The target is a DinB family protein from Lacihabitans.

Target sequence: MNTTEIYLKIEEVFADYSKSLEKYSPSQFDFKADEETWSLVQMYEHVCVTSKKFFLAKTKRCLERRNGQEGGEKNSAGENVFKYGGFPPKMKFKMPAAVAEIPIFGQSVDHYKKEIDEILSSAKLFIEAVESDLGTYKTQHPALGMLNAKEWFHSLEMHSRHHLNQKVELEALSAHV

Starting binder sequence: MDDDFDPNFPGMPFFSREEARRILAEAAAIAARYMTPEGEQWLRDNGYTEDDIAEIRAWVWQVADMFVPR

All structures and binding outcomes described here come from computation, and none has been measured.

After the binder mutations Phe14→Gln + Leu24→Phe + Asp51→Leu, predicted affinity is lower. Loop residue 14 leaves its pocket among target Ala77, Asn80, Val81 and Pro88 for Met91, while Leu51 cannot keep the salt bridge to target Lys53. These losses may outweigh the added contact between Phe24 and target Met95.

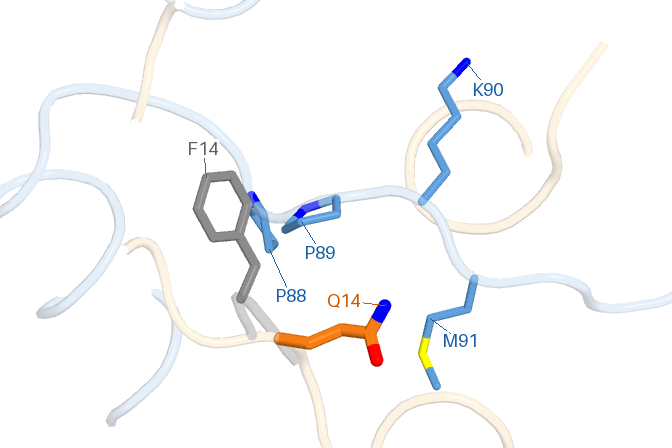
Phe14→Gln near target Pro88, Pro89 and Met91, with the old binder overlaid on the new pose, the old side chain gray, the new one orange and target residues blue. In every panel, a dashed line is a polar contact in that particular model; the text goes by what most predictions agree on, which may be fewer bonds.

The binder bearing Ala27→Lys + Ala28→Glu is predicted to fall far below the parent sequence, and no reliable complex emerges. In the parent's first helix, Ala28 rests on target Pro96 and Ala27 grazes Val99. Long, charged side chains probably fit this nonpolar surface poorly.

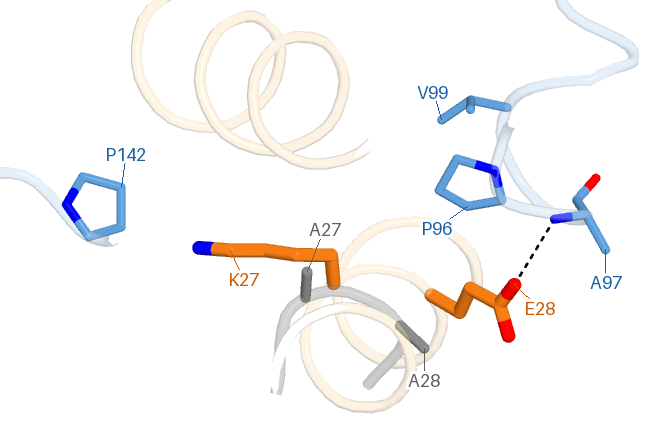
Ala27→Lys and Ala28→Glu beside target Pro96, Ala97 and Val99.

Within the binder, the Leu24→Phe + Met35→Gln change sharply decreases predicted affinity and leaves the binding mode uncertain. Leu24 ordinarily lies against target Phe93 and Pro96, and Met35 against Ile102. The first design accommodates Phe24, so the polar glutamine may contribute, although its effect is not isolated.

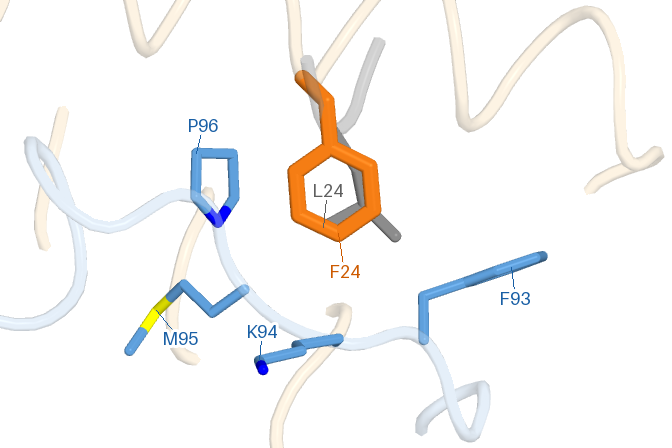
Leu24→Phe beside target Phe93, Met95 and Pro96.

I'd call Trp61→Tyr + Phe67→Trp a heavy loser for predicted binding. Both lie in the binder's third helix. Tyr61 hydrogen-bonds to the backbone of target Ile102 but gives up His46 and Val99. Trp67 reaches target Phe93 and Ala143 but loses the backbone hydrogen bond with Met91. The new contacts apparently do not replace the old fit.

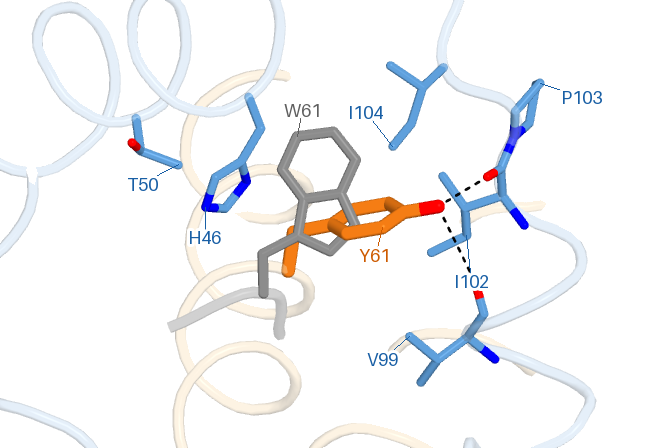
Trp61→Tyr among target His46, Val99, Ile102 and Ile104.

Glu55→Ile + Trp59→Leu + Phe67→Tyr renders the binder less potent in the prediction. Ile55 trades a salt bridge with target Arg61 for contact with Phe54, although binder Asp52 takes over the charge pairing. The smaller Leu59 keeps target Pro142 but loses Phe54, and Tyr67 lacks the backbone bond to Met91. Any of these could contribute.

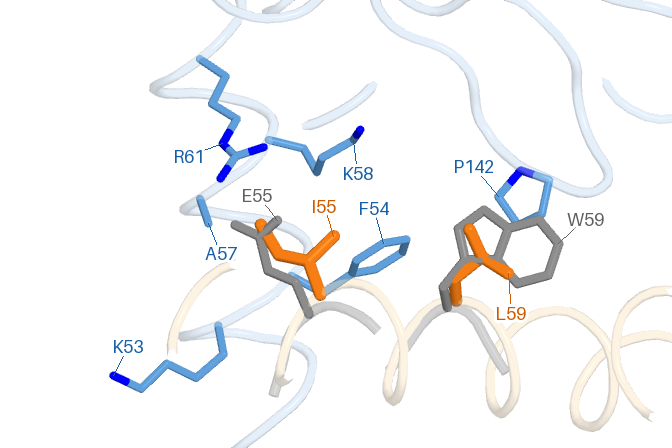
Glu55→Ile and Trp59→Leu near target Phe54, Arg61 and Pro142.

After Asp4→Val + Phe14→Tyr + Phe67→His, computed affinity is much lower, with no dependable pose. Binder Asp4 hardly reaches the target, so the other mutations are likelier causes. They add polarity to the rings that sit against target Val81 and Pro88 (position 14) and Met91 (position 67).

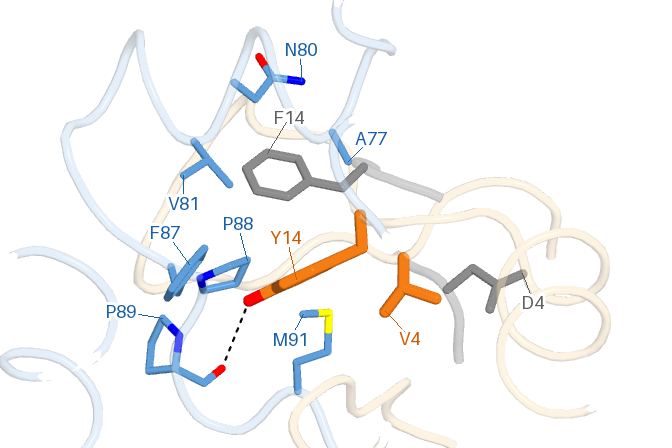
Phe14→Tyr and Asp4→Val near target Ala77, Val81, Pro88 and Met91.

The binder bearing Leu24→Phe + Phe67→Trp greatly underperforms the parent sequence in the model and cannot be placed with confidence. Both mutations add bulk along the target loop from Met91 to Pro96. Each has a modelled pose in an earlier design, so together they may crowd this loop.

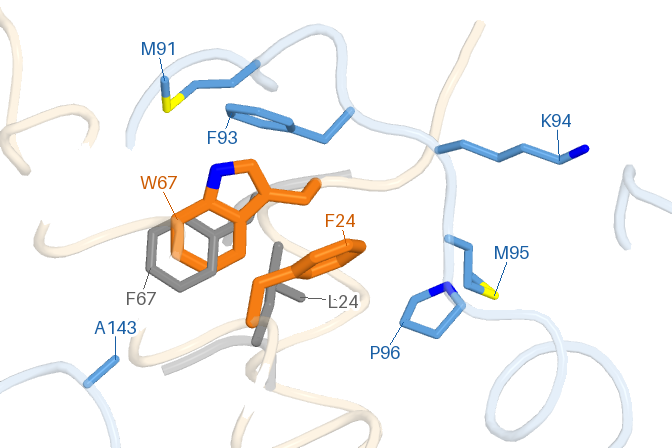
Phe67→Trp and Leu24→Phe along target Met91, Phe93 and Pro96.

Within the binder, the Phe15→Val change leaves predicted affinity about the same, and it is not retained. Phe15 lies against target Ala77 and Ala143, whereas valine only brushes Ala77 and Met91. This loop position seems to depend little on its ring.

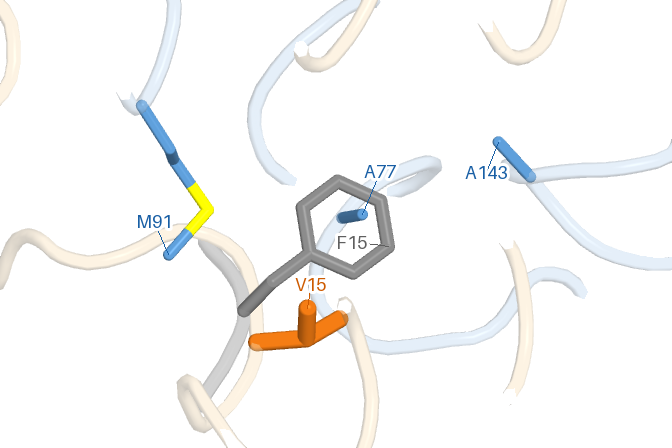
Phe15→Val near target Ala77, Met91 and Ala143.

I'd judge Asp51→Val + Phe67→Glu a major setback for predicted binding, and no credible pose is found. Valine removes the binder's charge partner for target Lys53, while glutamate introduces a charge where a ring rests on the nonpolar Met91. Either could be costly.

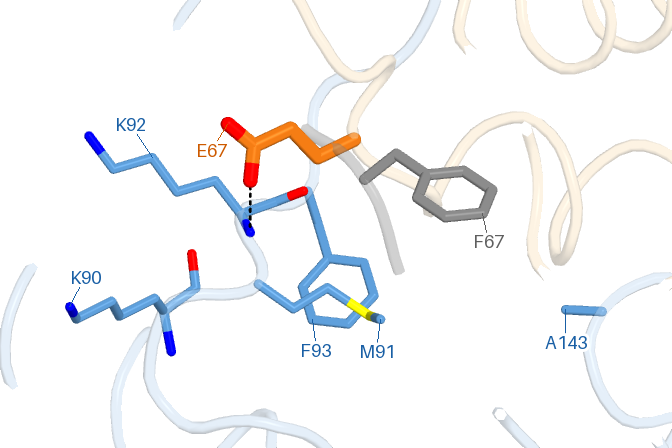
Phe67→Glu beside target Met91, Phe93 and Ala143.

Ala20→Asp + Asp65→Glu makes the binder far less potent by prediction, without a trustworthy complex. In the parent, Ala20 tucks against target Met91 and Phe93, an unpromising place for a charge. Asp65 hydrogen-bonds to target His46, His159 and His163, and glutamate may be too long for that arrangement.

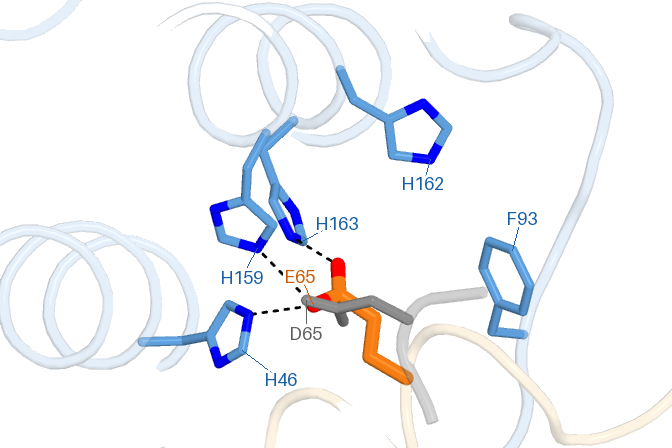
Asp65→Glu facing target His46, His159 and His163.

After Asp65→Gln + Met66→Val + Val68→Gln, expected affinity is much lower and the pose is unresolved. The binder loses its charge at the histidine cluster, shortens the side chain lying on target Pro88, Ala143 and Leu144, and turns polar beside Met95. These effects cannot be separated.

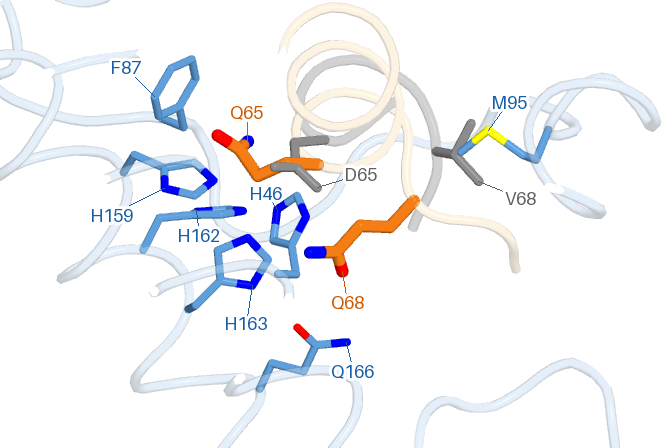
Val68→Gln and Asp65→Gln near target His46, Met95, His159 and His163.

The binder bearing Glu55→Ile + Asp65→Asn is predicted to underperform the parent sequence. Asn65 hydrogen-bonds to target His163 and Lys90 but no longer to His46 or His159. Ile55 rests on target Ala57, again leaving Arg61 to binder Asp52. Together with the glutamate and glutamine designs, this suggests that both length and charge matter at position 65, although it is never mutated alone.

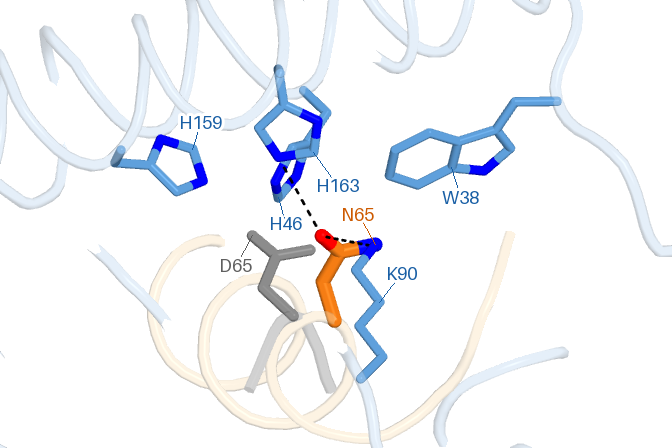
Asp65→Asn among target His46, Lys90, His159 and His163.

Within the binder, the Val60→Ile change increases predicted affinity, and this design becomes the parent sequence. The third-helix residue keeps its contact with target Val99 and now also reaches Ile102. One extra carbon probably fills the space between these hydrophobic side chains while preserving valine's branched shape.

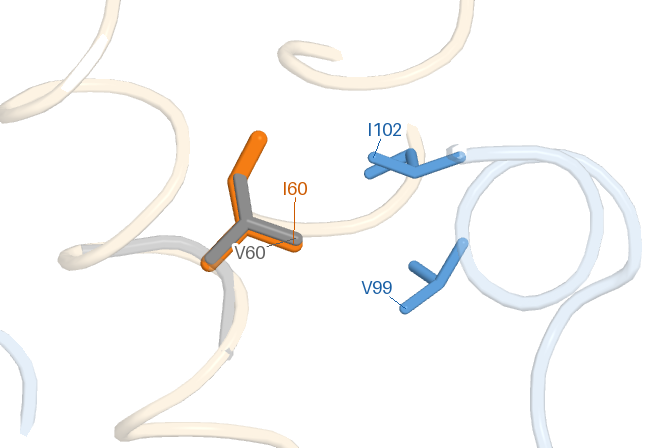
Val60→Ile against target Val99 and Ile102.

I'd call Glu19→Lys + Asp51→Gln + Ala58→Thr a severe loss for predicted binding, with no convincing pose. Binder Glu19 has no persistent target contact. Gln51 gives up the charge that pairs with target Lys53, and the branched Thr58 may be cramped where alanine meets target Phe54.

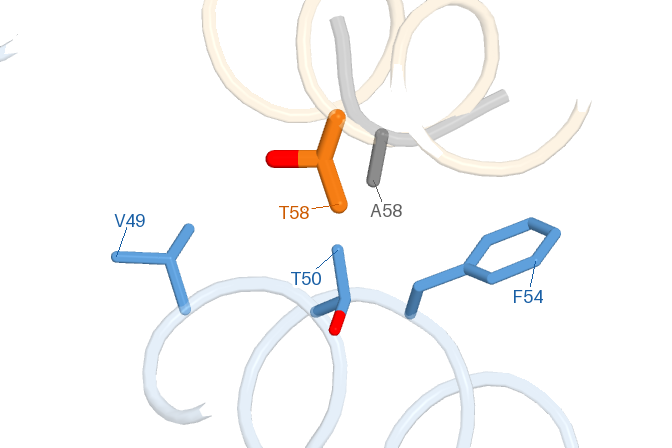
Ala58→Thr near target Val49, Thr50 and Phe54.

Ala58→Ser + Pro69→Met renders the binder more potent in the model, and both mutations are carried forward. Ser58, small and unbranched, touches target Thr50 as well as Phe54. Met69, in the binder's tail, leaves target Lys92 and only skims Lys90 and Phe93. Elsewhere, binder Arg17 hydrogen-bonds to the backbone of target Met91, and binder Trp61 reaches Met95. The gain cannot be assigned to either mutation alone.

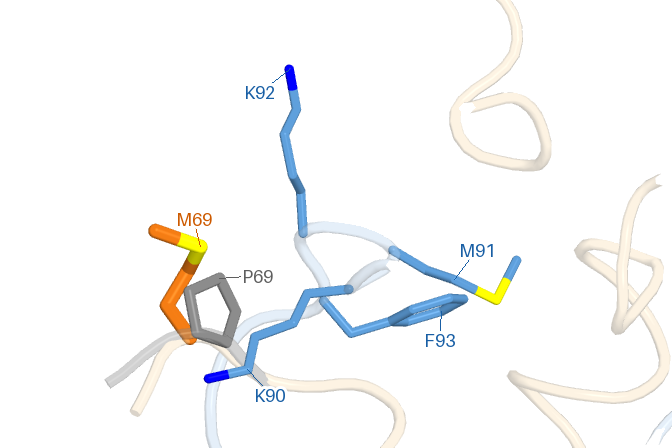
Pro69→Met near target Lys90, Lys92 and Phe93.

After Phe9→Ser + Met66→Phe + Met69→Pro, predicted affinity is higher, and all three enter the parent sequence. Phe66 keeps target Phe87, Ala143 and Leu144, adds Pro88 and forms a backbone hydrogen bond with Met91. The restored Pro69 returns to target Lys92. Ser9 largely withdraws from target Tyr84 and Pro89, and the new contacts of binder Arg17 and Trp61 disappear. Better filling of the hydrophobic pocket by Phe66 is a plausible, though unisolated, explanation.

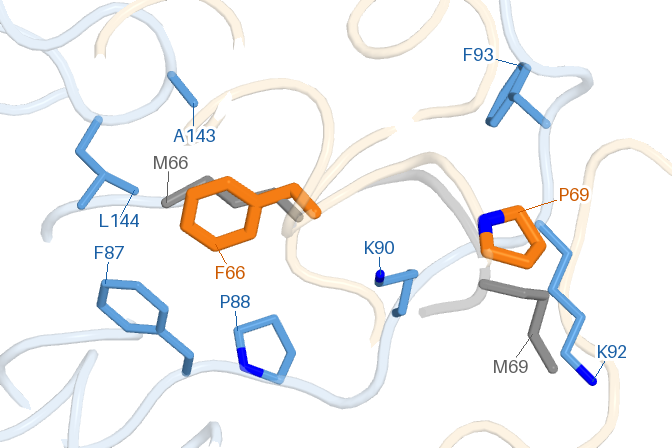
Met66→Phe and Met69→Pro near target Phe87, Pro88, Lys92, Ala143 and Leu144.

The binder bearing Met1→Gln + Phe15→Tyr + Val68→Ile falls below the parent sequence in predicted binding. Residue 1 stays clear of the target, Ile68 keeps valine's contacts, and Tyr15 even adds a hydrogen bond to the backbone of target Ala143. Binder Phe14 and Ile23 lose target Tyr84 and Ala143, respectively, but the contacts offer no clear explanation.

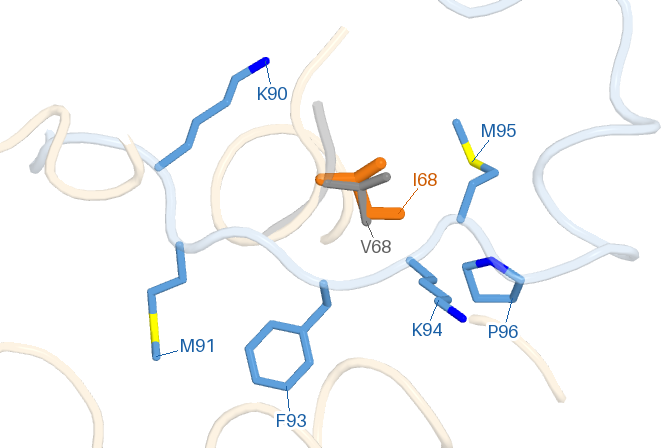
Val68→Ile beside target Lys90, Phe93 and Met95.

Within the binder, the Ser58→Leu + Val68→Pro change greatly decreases predicted affinity. Leu58 spreads over target Val49, Thr50, Lys53 and Phe54, yet binder Asp51 stops resting on Lys53, which may reflect crowding. Pro68, which has no backbone NH, loses the hydrogen bond to target Lys90 and the contact with Met95.

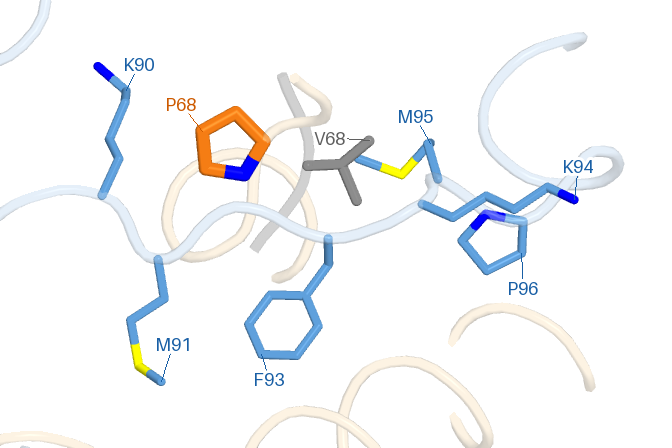
Val68→Pro beside target Lys90, Phe93 and Met95.

The best design overall carries Phe9→Ser + Ala58→Ser + Val60→Ile + Met66→Phe. It is predicted to bind far better than the starting binder, with a confidently modelled interface.

Final binder sequence: MDDDFDPNSPGMPFFSREEARRILAEAAAIAARYMTPEGEQWLRDNGYTEDDIAEIRSWIWQVADFFVPR

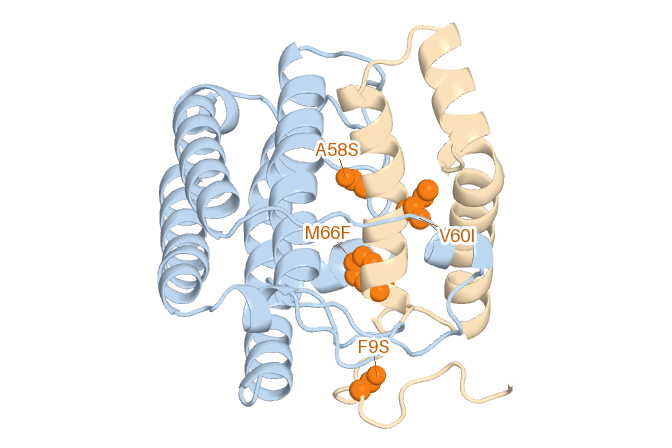
The final complex, with the target pale blue, the binder pale orange and side chains that differ from the start as orange spheres.

The predictions favor an interface built on the binder's third helix, with Asp65 facing target His46, His159 and His163. Hydrophobic side chains surround it: Trp59 on target Phe54 and Pro142, Ile60 on Val99 and Ile102, Trp61 on His46 and Ile104, and Phe66 in the pocket of Phe87, Pro88, Ala143 and Leu144. Binder Phe67 and Val68 accompany backbone hydrogen bonds to the target loop around Lys90 to Phe93. Position 58 appears to need a small, unbranched residue, and acidic residues at 51 and 55 complement target Lys53 and Arg61. Outside this helix, the models favor binder Phe14 against target Val81 and Pro88, and nonpolar residues at 20, 24, 28 and 35 along the target stretch from Met91 to Ile102, while position 15 tolerates valine.

The predictions disfavor charges on these nonpolar surfaces, added bulk at binder positions 24 and 58, proline at 68, and replacement of Asp51, Asp65 or Phe67. Most of this guidance rests on combined mutations, and the only gain isolated to one change is the slightly larger hydrophobic side chain at position 60.